Q: The target is a gamma-glutamylcyclotransferase family protein from Mesobacillus campisalis.

Target sequence: MLVFVYGTLRKNESNHSFLKDAILVSQDCYTQGELYDSPYGYPFMVQADEGKVFGELYKINEHQLSELDKLEDYFGPGGDNLYERVVQTVFTPERSFDAYVYLLLDVGRQEGKLTHITCCDWIVYRQSK

Starting minibinder: QNLSEEEREEIAREIARIAIAFNNPFFMSKIQRVALKTIPRKESGEEGPSDEQIDSMDASEEQKELLKLIARQMPEVLDLVLRRIPPPAN

A: Every structure and outcome here is a computer prediction, not a laboratory measurement.

Q: The first mutant combines L82V and A89I. Do they give better predicted affinity than the template, meaning the best design so far?

A: No, far poorer. In the starting binder, helical Leu82 rests on target Tyr40, and Ala89, in the C-terminal tail, sits against target Leu9, Asn15 and Leu71. The mutant has no reliable bound arrangement. Valine may be too short or isoleucine too bulky, but the pair cannot be separated.

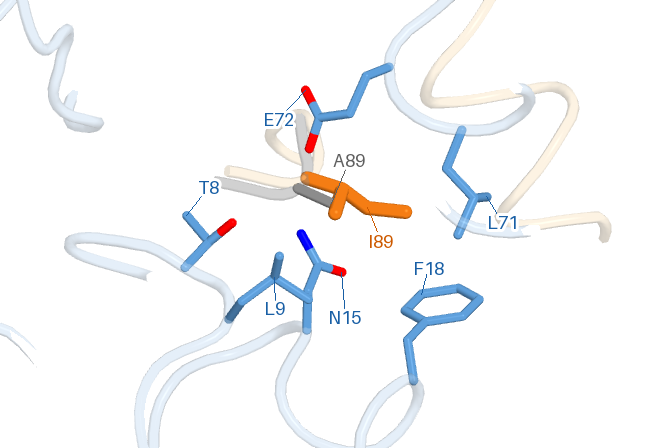
A89I beside target Leu9, Asn15 and Leu71, with the old side chain gray, the new one orange and target residues blue. Dashes in these pictures mark polar contacts in a single prediction; the description keeps to bonds found in a majority of the models.

Q: Choose one predicted label for L36F with P88Q: beneficial, detrimental or neutral.

A: Beneficial, so this becomes the template. Binder Leu36, in the second helix, touches target Tyr40; the larger phenylalanine also reaches target Phe44. In the tail, Pro88 lies on target Tyr42 and makes backbone hydrogen bonds to target Thr8 and Asn15. Gln88 instead meets target Leu71, while the backbone of binder Ala89 picks up Thr8. Either change could be responsible.

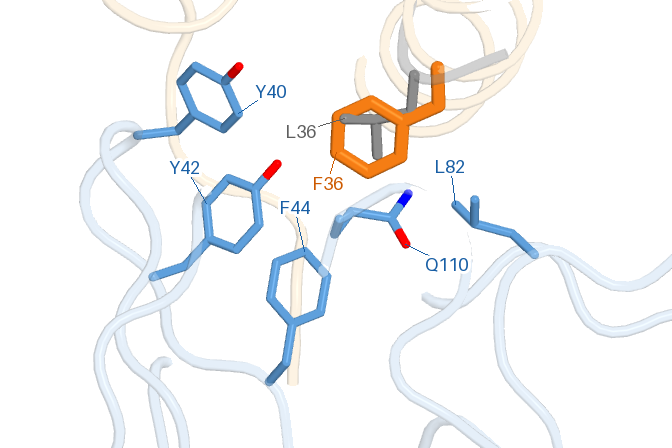
L36F with target Tyr40, Tyr42 and Phe44.

Q: Is E43L predicted to make the binder stickier?

A: No, likely unchanged, and the template stays. Binder Glu43, late in the second helix, only grazes target Lys113 in this template, and leucine finds no lasting partner. So marginal a charge pairing probably contributes little.

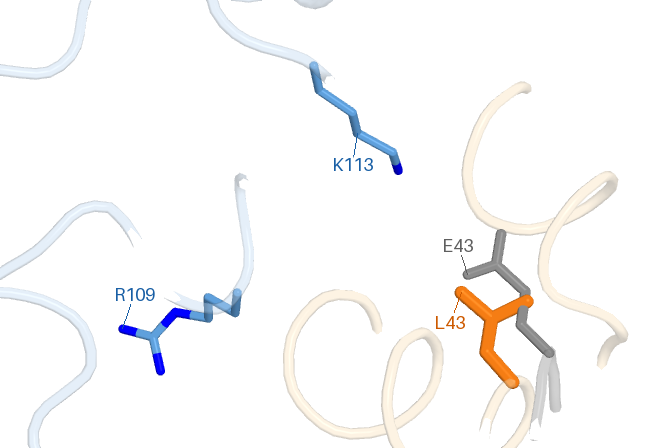
E43L near target Arg109 and Lys113.

Q: Does P87S improve the modelled affinity?

A: No, it is much poorer. Binder Pro87, in the tail, lies against target Tyr42 while its backbone hydrogen-bonds to target Asn15. With serine, the model cannot place the binder with confidence. Proline's ring restricts the backbone, so it may hold the tail in a shape that fits.

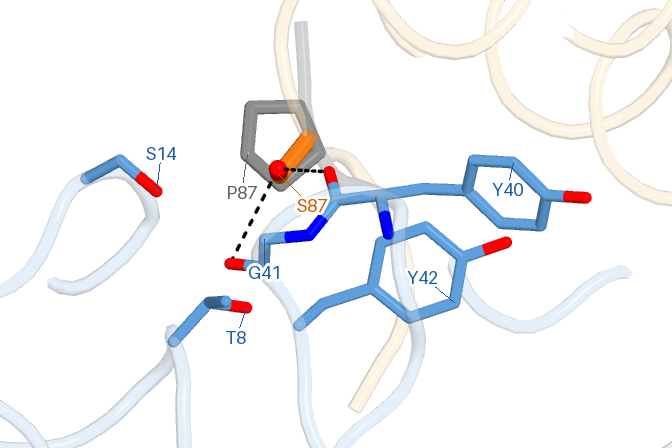
P87S near target Thr8, Ser14 and Tyr42.

Q: Which label do the predictions give P49Y?

A: Beneficial, and it is carried forward. Binder Pro49 sits in a loop with no consistent target contact. Tyrosine, with its long ring and hydroxyl, both leans on and hydrogen-bonds to target Asp80. Binder Arg33 also settles against target Asp73, Phe75 and Asn81, suggesting that the new contact steadies the whole patch.

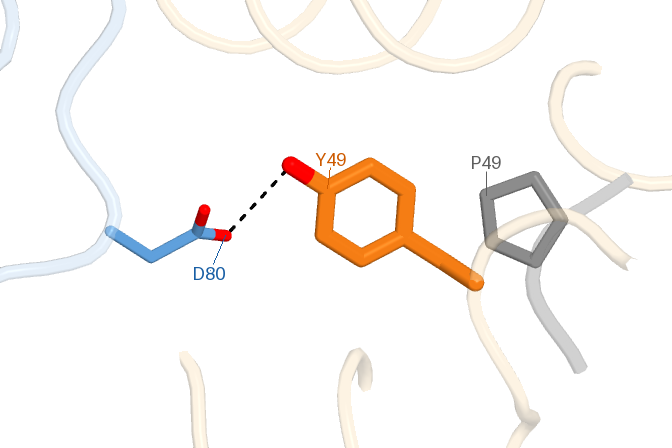
P49Y with target Asp80.

Q: Should we expect a stickier binder from R33K with S44V?

A: No, likely far less sticky. Both lie in the binder's second helix. Arg33 forms salt bridges to target Asp73 and Asp80 and hydrogen-bonds to the Asp80 backbone, whereas Ser44 only brushes target Arg109. No dependable complex emerges. Lysine keeps the charge but lacks arginine's broad, forked tip, making it the likelier culprit, though neither change appears alone.

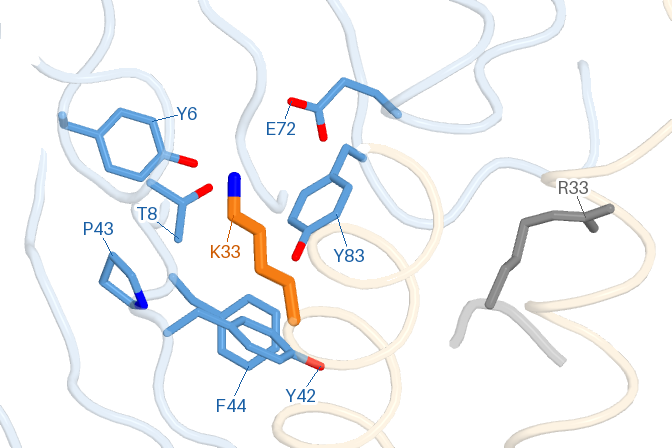
R33K overlaid on the template's pose, with target Tyr42, Glu72 and Tyr83.

Q: Does the reversal F36L give better predicted affinity?

A: No, about equal, so Phe36 stays. Leucine keeps the contacts with target Tyr40, Phe44 and Leu82, losing those with target Gln110. Either hydrophobic side chain seems adequate. That hints that P88Q drove the earlier gain, although the template has changed since.

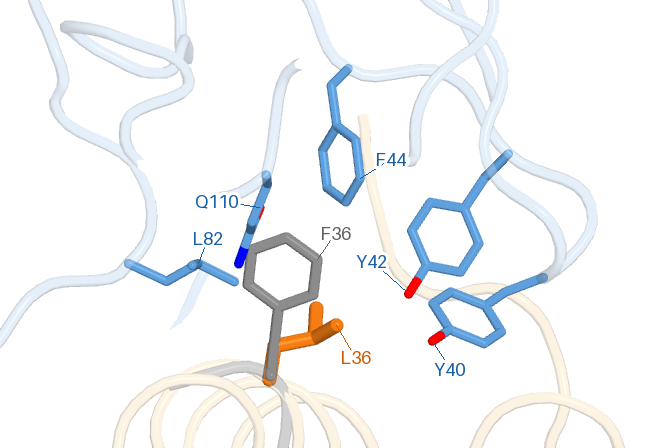
F36L among target Tyr40, Phe44, Leu82 and Gln110.

Q: How are F26Y and I85L together labelled in the predictions?

A: Beneficial, and both enter the template. Binder Phe26, in the second helix, lies against target Phe18, Lys70 and Leu71. Tyrosine gives up Phe18 but keeps the others, and its hydroxyl hydrogen-bonds to target Glu67. Binder position 85, in the tail, has no stable contact before or after, yet nearby Gln88 gains contacts with target Asn15 and Tyr83. The hydroxyl is a plausible explanation, but so is a subtly reshaped tail.

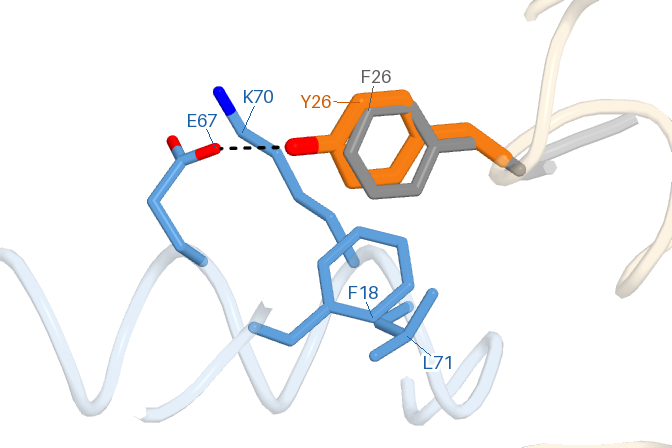
F26Y with target Phe18, Glu67, Lys70 and Leu71.

Q: Are R83L and P87D expected to make it stickier?

A: No, likely much less sticky, so neither is kept. Binder Arg83, in the last helix, lies along target Pro39 and Tyr40, and Pro87 covers target Tyr42. The mutant's position on the target is unresolved. Losing proline could suffice, as it does with serine, so the effect of R83L remains unknown.

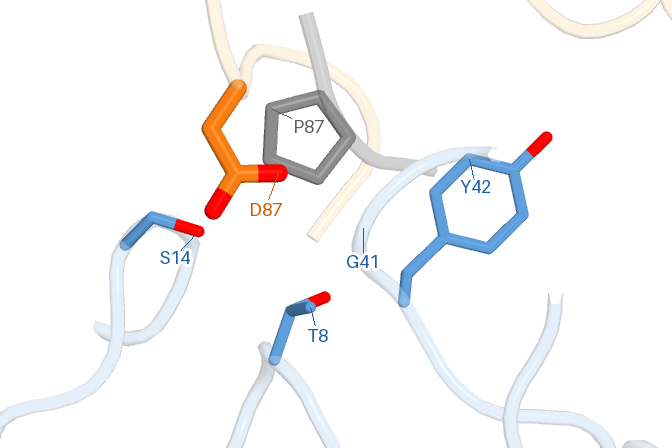
P87D superimposed on the template's pose, near target Thr8, Ser14 and Tyr42.

Q: Do K30E and A89V raise the computed affinity?

A: No, it is about equal, and the template stands. Binder Lys30, in the second helix, forms a salt bridge with target Asp73, which the like-charged glutamate hardly touches. Val89 keeps alanine's contacts and adds target Phe18 and Glu72. Extra packing may offset the lost bridge, or both changes may matter little.

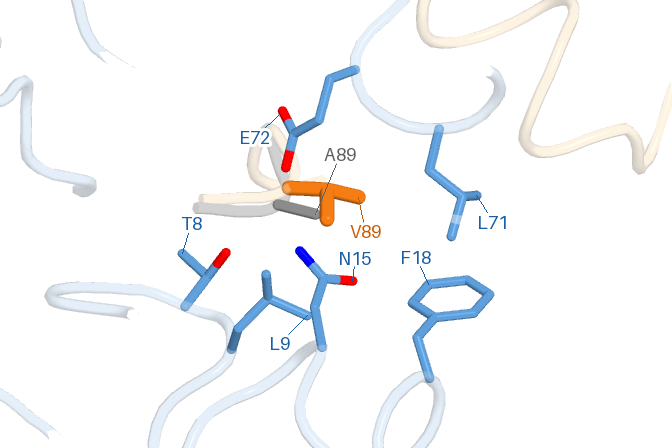
A89V among target Leu9, Asn15, Phe18, Leu71 and Glu72.

Q: What is the predicted label for D79S with L82I?

A: Strongly detrimental. In the binder's last helix, Asp79 hydrogen-bonds to target Tyr40 and Leu82 rests against it. The shorter Ser79 scarcely reaches that tyrosine, and Ile82 meets target Tyr42 instead. Loosening the hold on Tyr40 probably explains the drop, though each change's share is unclear.

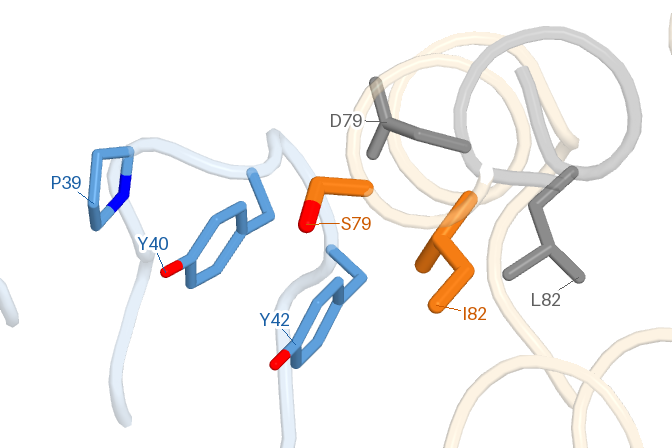
L82I and D79S with target Pro39, Tyr40 and Tyr42.

Q: Would K30V with P87F make the modelled binder stickier?

A: No, likely far less sticky. Valine cannot make binder Lys30's salt bridge to target Asp73, and phenylalanine replaces the compact proline beside target Tyr42. The model finds no convincing fit. Since the K30E mutant tolerates losing that bridge, suspicion falls on position 87.

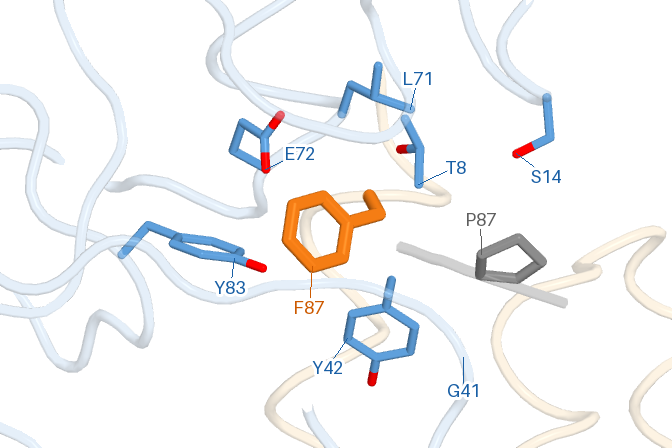
P87F laid onto the template's pose, with target Thr8, Ser14, Gly41 and Tyr42.

Q: Does P87F alone give better predicted affinity than the template?

A: No, much poorer. Phenylalanine still meets target Tyr42 and adds target Thr8 and Gly41, but the backbone hydrogen bond to target Asn15 disappears. This change could account for the previous result by itself. Added surface apparently cannot replace proline's backbone geometry.

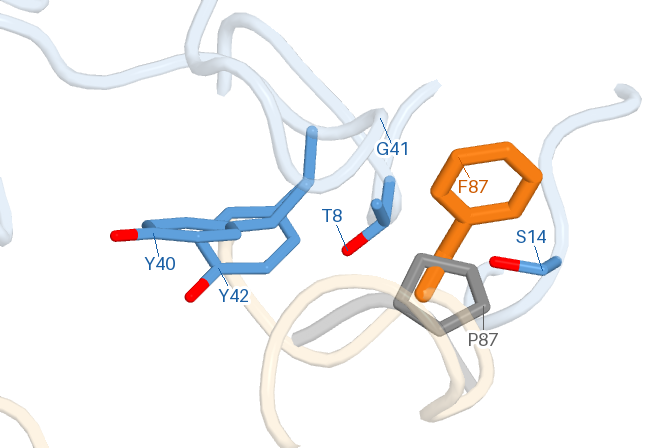
P87F beside target Thr8, Gly41 and Tyr42.

Q: Beneficial, detrimental or neutral: what is predicted for P87S with N90Q?

A: Severely detrimental. Asn90, the binder's last residue, nestles against target Tyr6 and Pro43. It hydrogen-bonds to the target backbone at Gly7, Thr8, Leu9 and Pro43, and to target Tyr83. The mutant yields no trustworthy placement. The longer glutamine might disturb that network, but P87S is already very damaging alone, so N90Q cannot be judged.

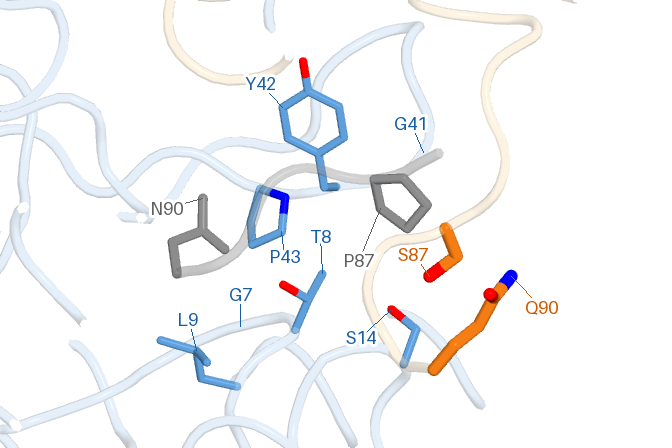
N90Q and P87S overlaid on the template's pose, near target Gly7, Thr8, Tyr42 and Pro43.

Q: Is Q88K likely to make it stickier in the predictions?

A: No, far less sticky. Binder Gln88 now lies against target Tyr42 and Tyr83 and hydrogen-bonds to both, while its backbone engages target Thr8 and Asn15. With lysine, the docking becomes uncertain. Glutamine's amide can donate and accept hydrogen bonds, whereas lysine only donates. Since proline is workable here earlier, lysine's charge or length may be the bigger problem.

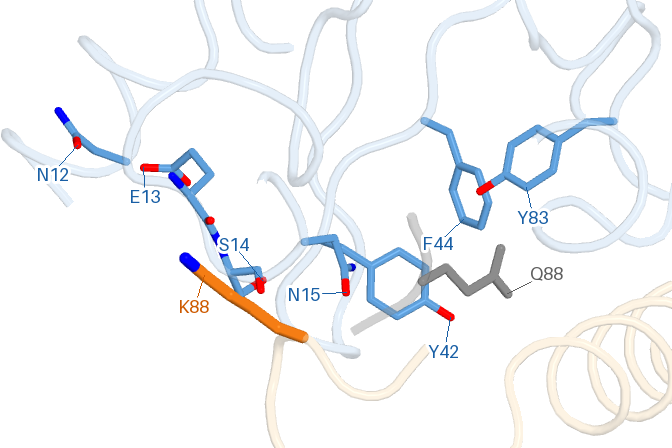
Q88K superimposed on the template's pose, with target Asn15, Tyr42 and Tyr83.

Q: Do F36E and R83H improve the predicted affinity?

A: No, it is far poorer. Binder Phe36 sits among target Tyr40, Phe44 and Leu82, and binder Arg83 flanks target Pro39 and Tyr40. No credible complex is predicted. Glutamate would put a charge in a hydrophobic patch that accepts leucine or phenylalanine, and histidine has less reach than arginine. Either could contribute.

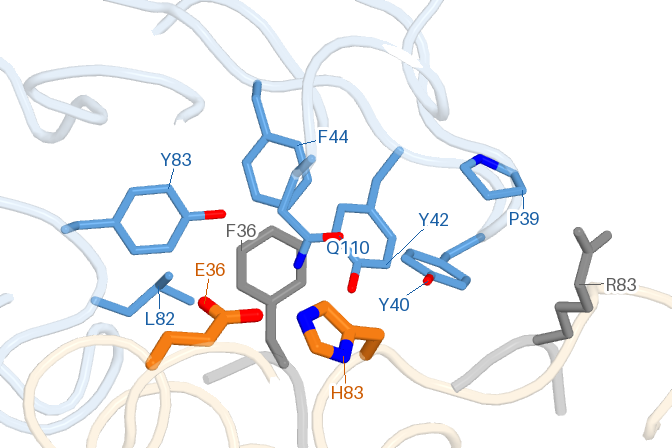
F36E and R83H laid onto the template's pose, with target Pro39, Tyr40, Phe44 and Leu82.

Q: Which design comes out best overall?

A: The template carrying F26Y, L36F, P49Y, I85L and P88Q. It is predicted to bind far better than the start, with a confidently modelled interface.

Final sequence: QNLSEEEREEIAREIARIAIAFNNPYFMSKIQRVAFKTIPRKESGEEGYSDEQIDSMDASEEQKELLKLIARQMPEVLDLVLRRLPPQAN

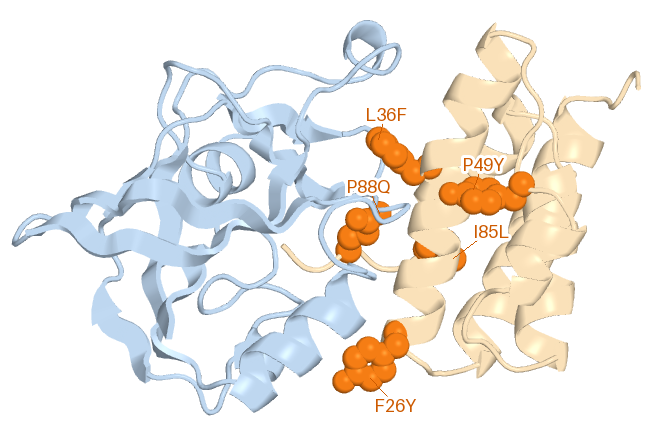
The final complex, with the target pale blue, the binder pale orange and side chains that differ from the start as orange spheres.

Q: What does this target want from a binder?

A: The predictions favor a precisely shaped tail. Keep binder Pro87 against target Tyr42, a neutral glutamine at 88 by target Tyr42 and Tyr83, and alanine or perhaps valine at 89. Asn90 looks worth preserving for its hydrogen bonds, though it is never changed alone.

Along the second helix, they favor tyrosine at 26 near target Glu67, arginine at 33 between target Asp73 and Asp80, and a hydrophobic residue at 36. Tyrosine at loop position 49 adds a hold on Asp80. Binder Asp79, Leu82 and Arg83 surround target Tyr40 and seem best retained. Evidence for 26, 33, 79, 82 and 83 comes only from paired changes, while positions 43 and possibly 30 look forgiving.

The predictions argue most clearly against replacing Pro87 or putting lysine at 88, and more tentatively against a charge at 36 or β-branched residues at 82.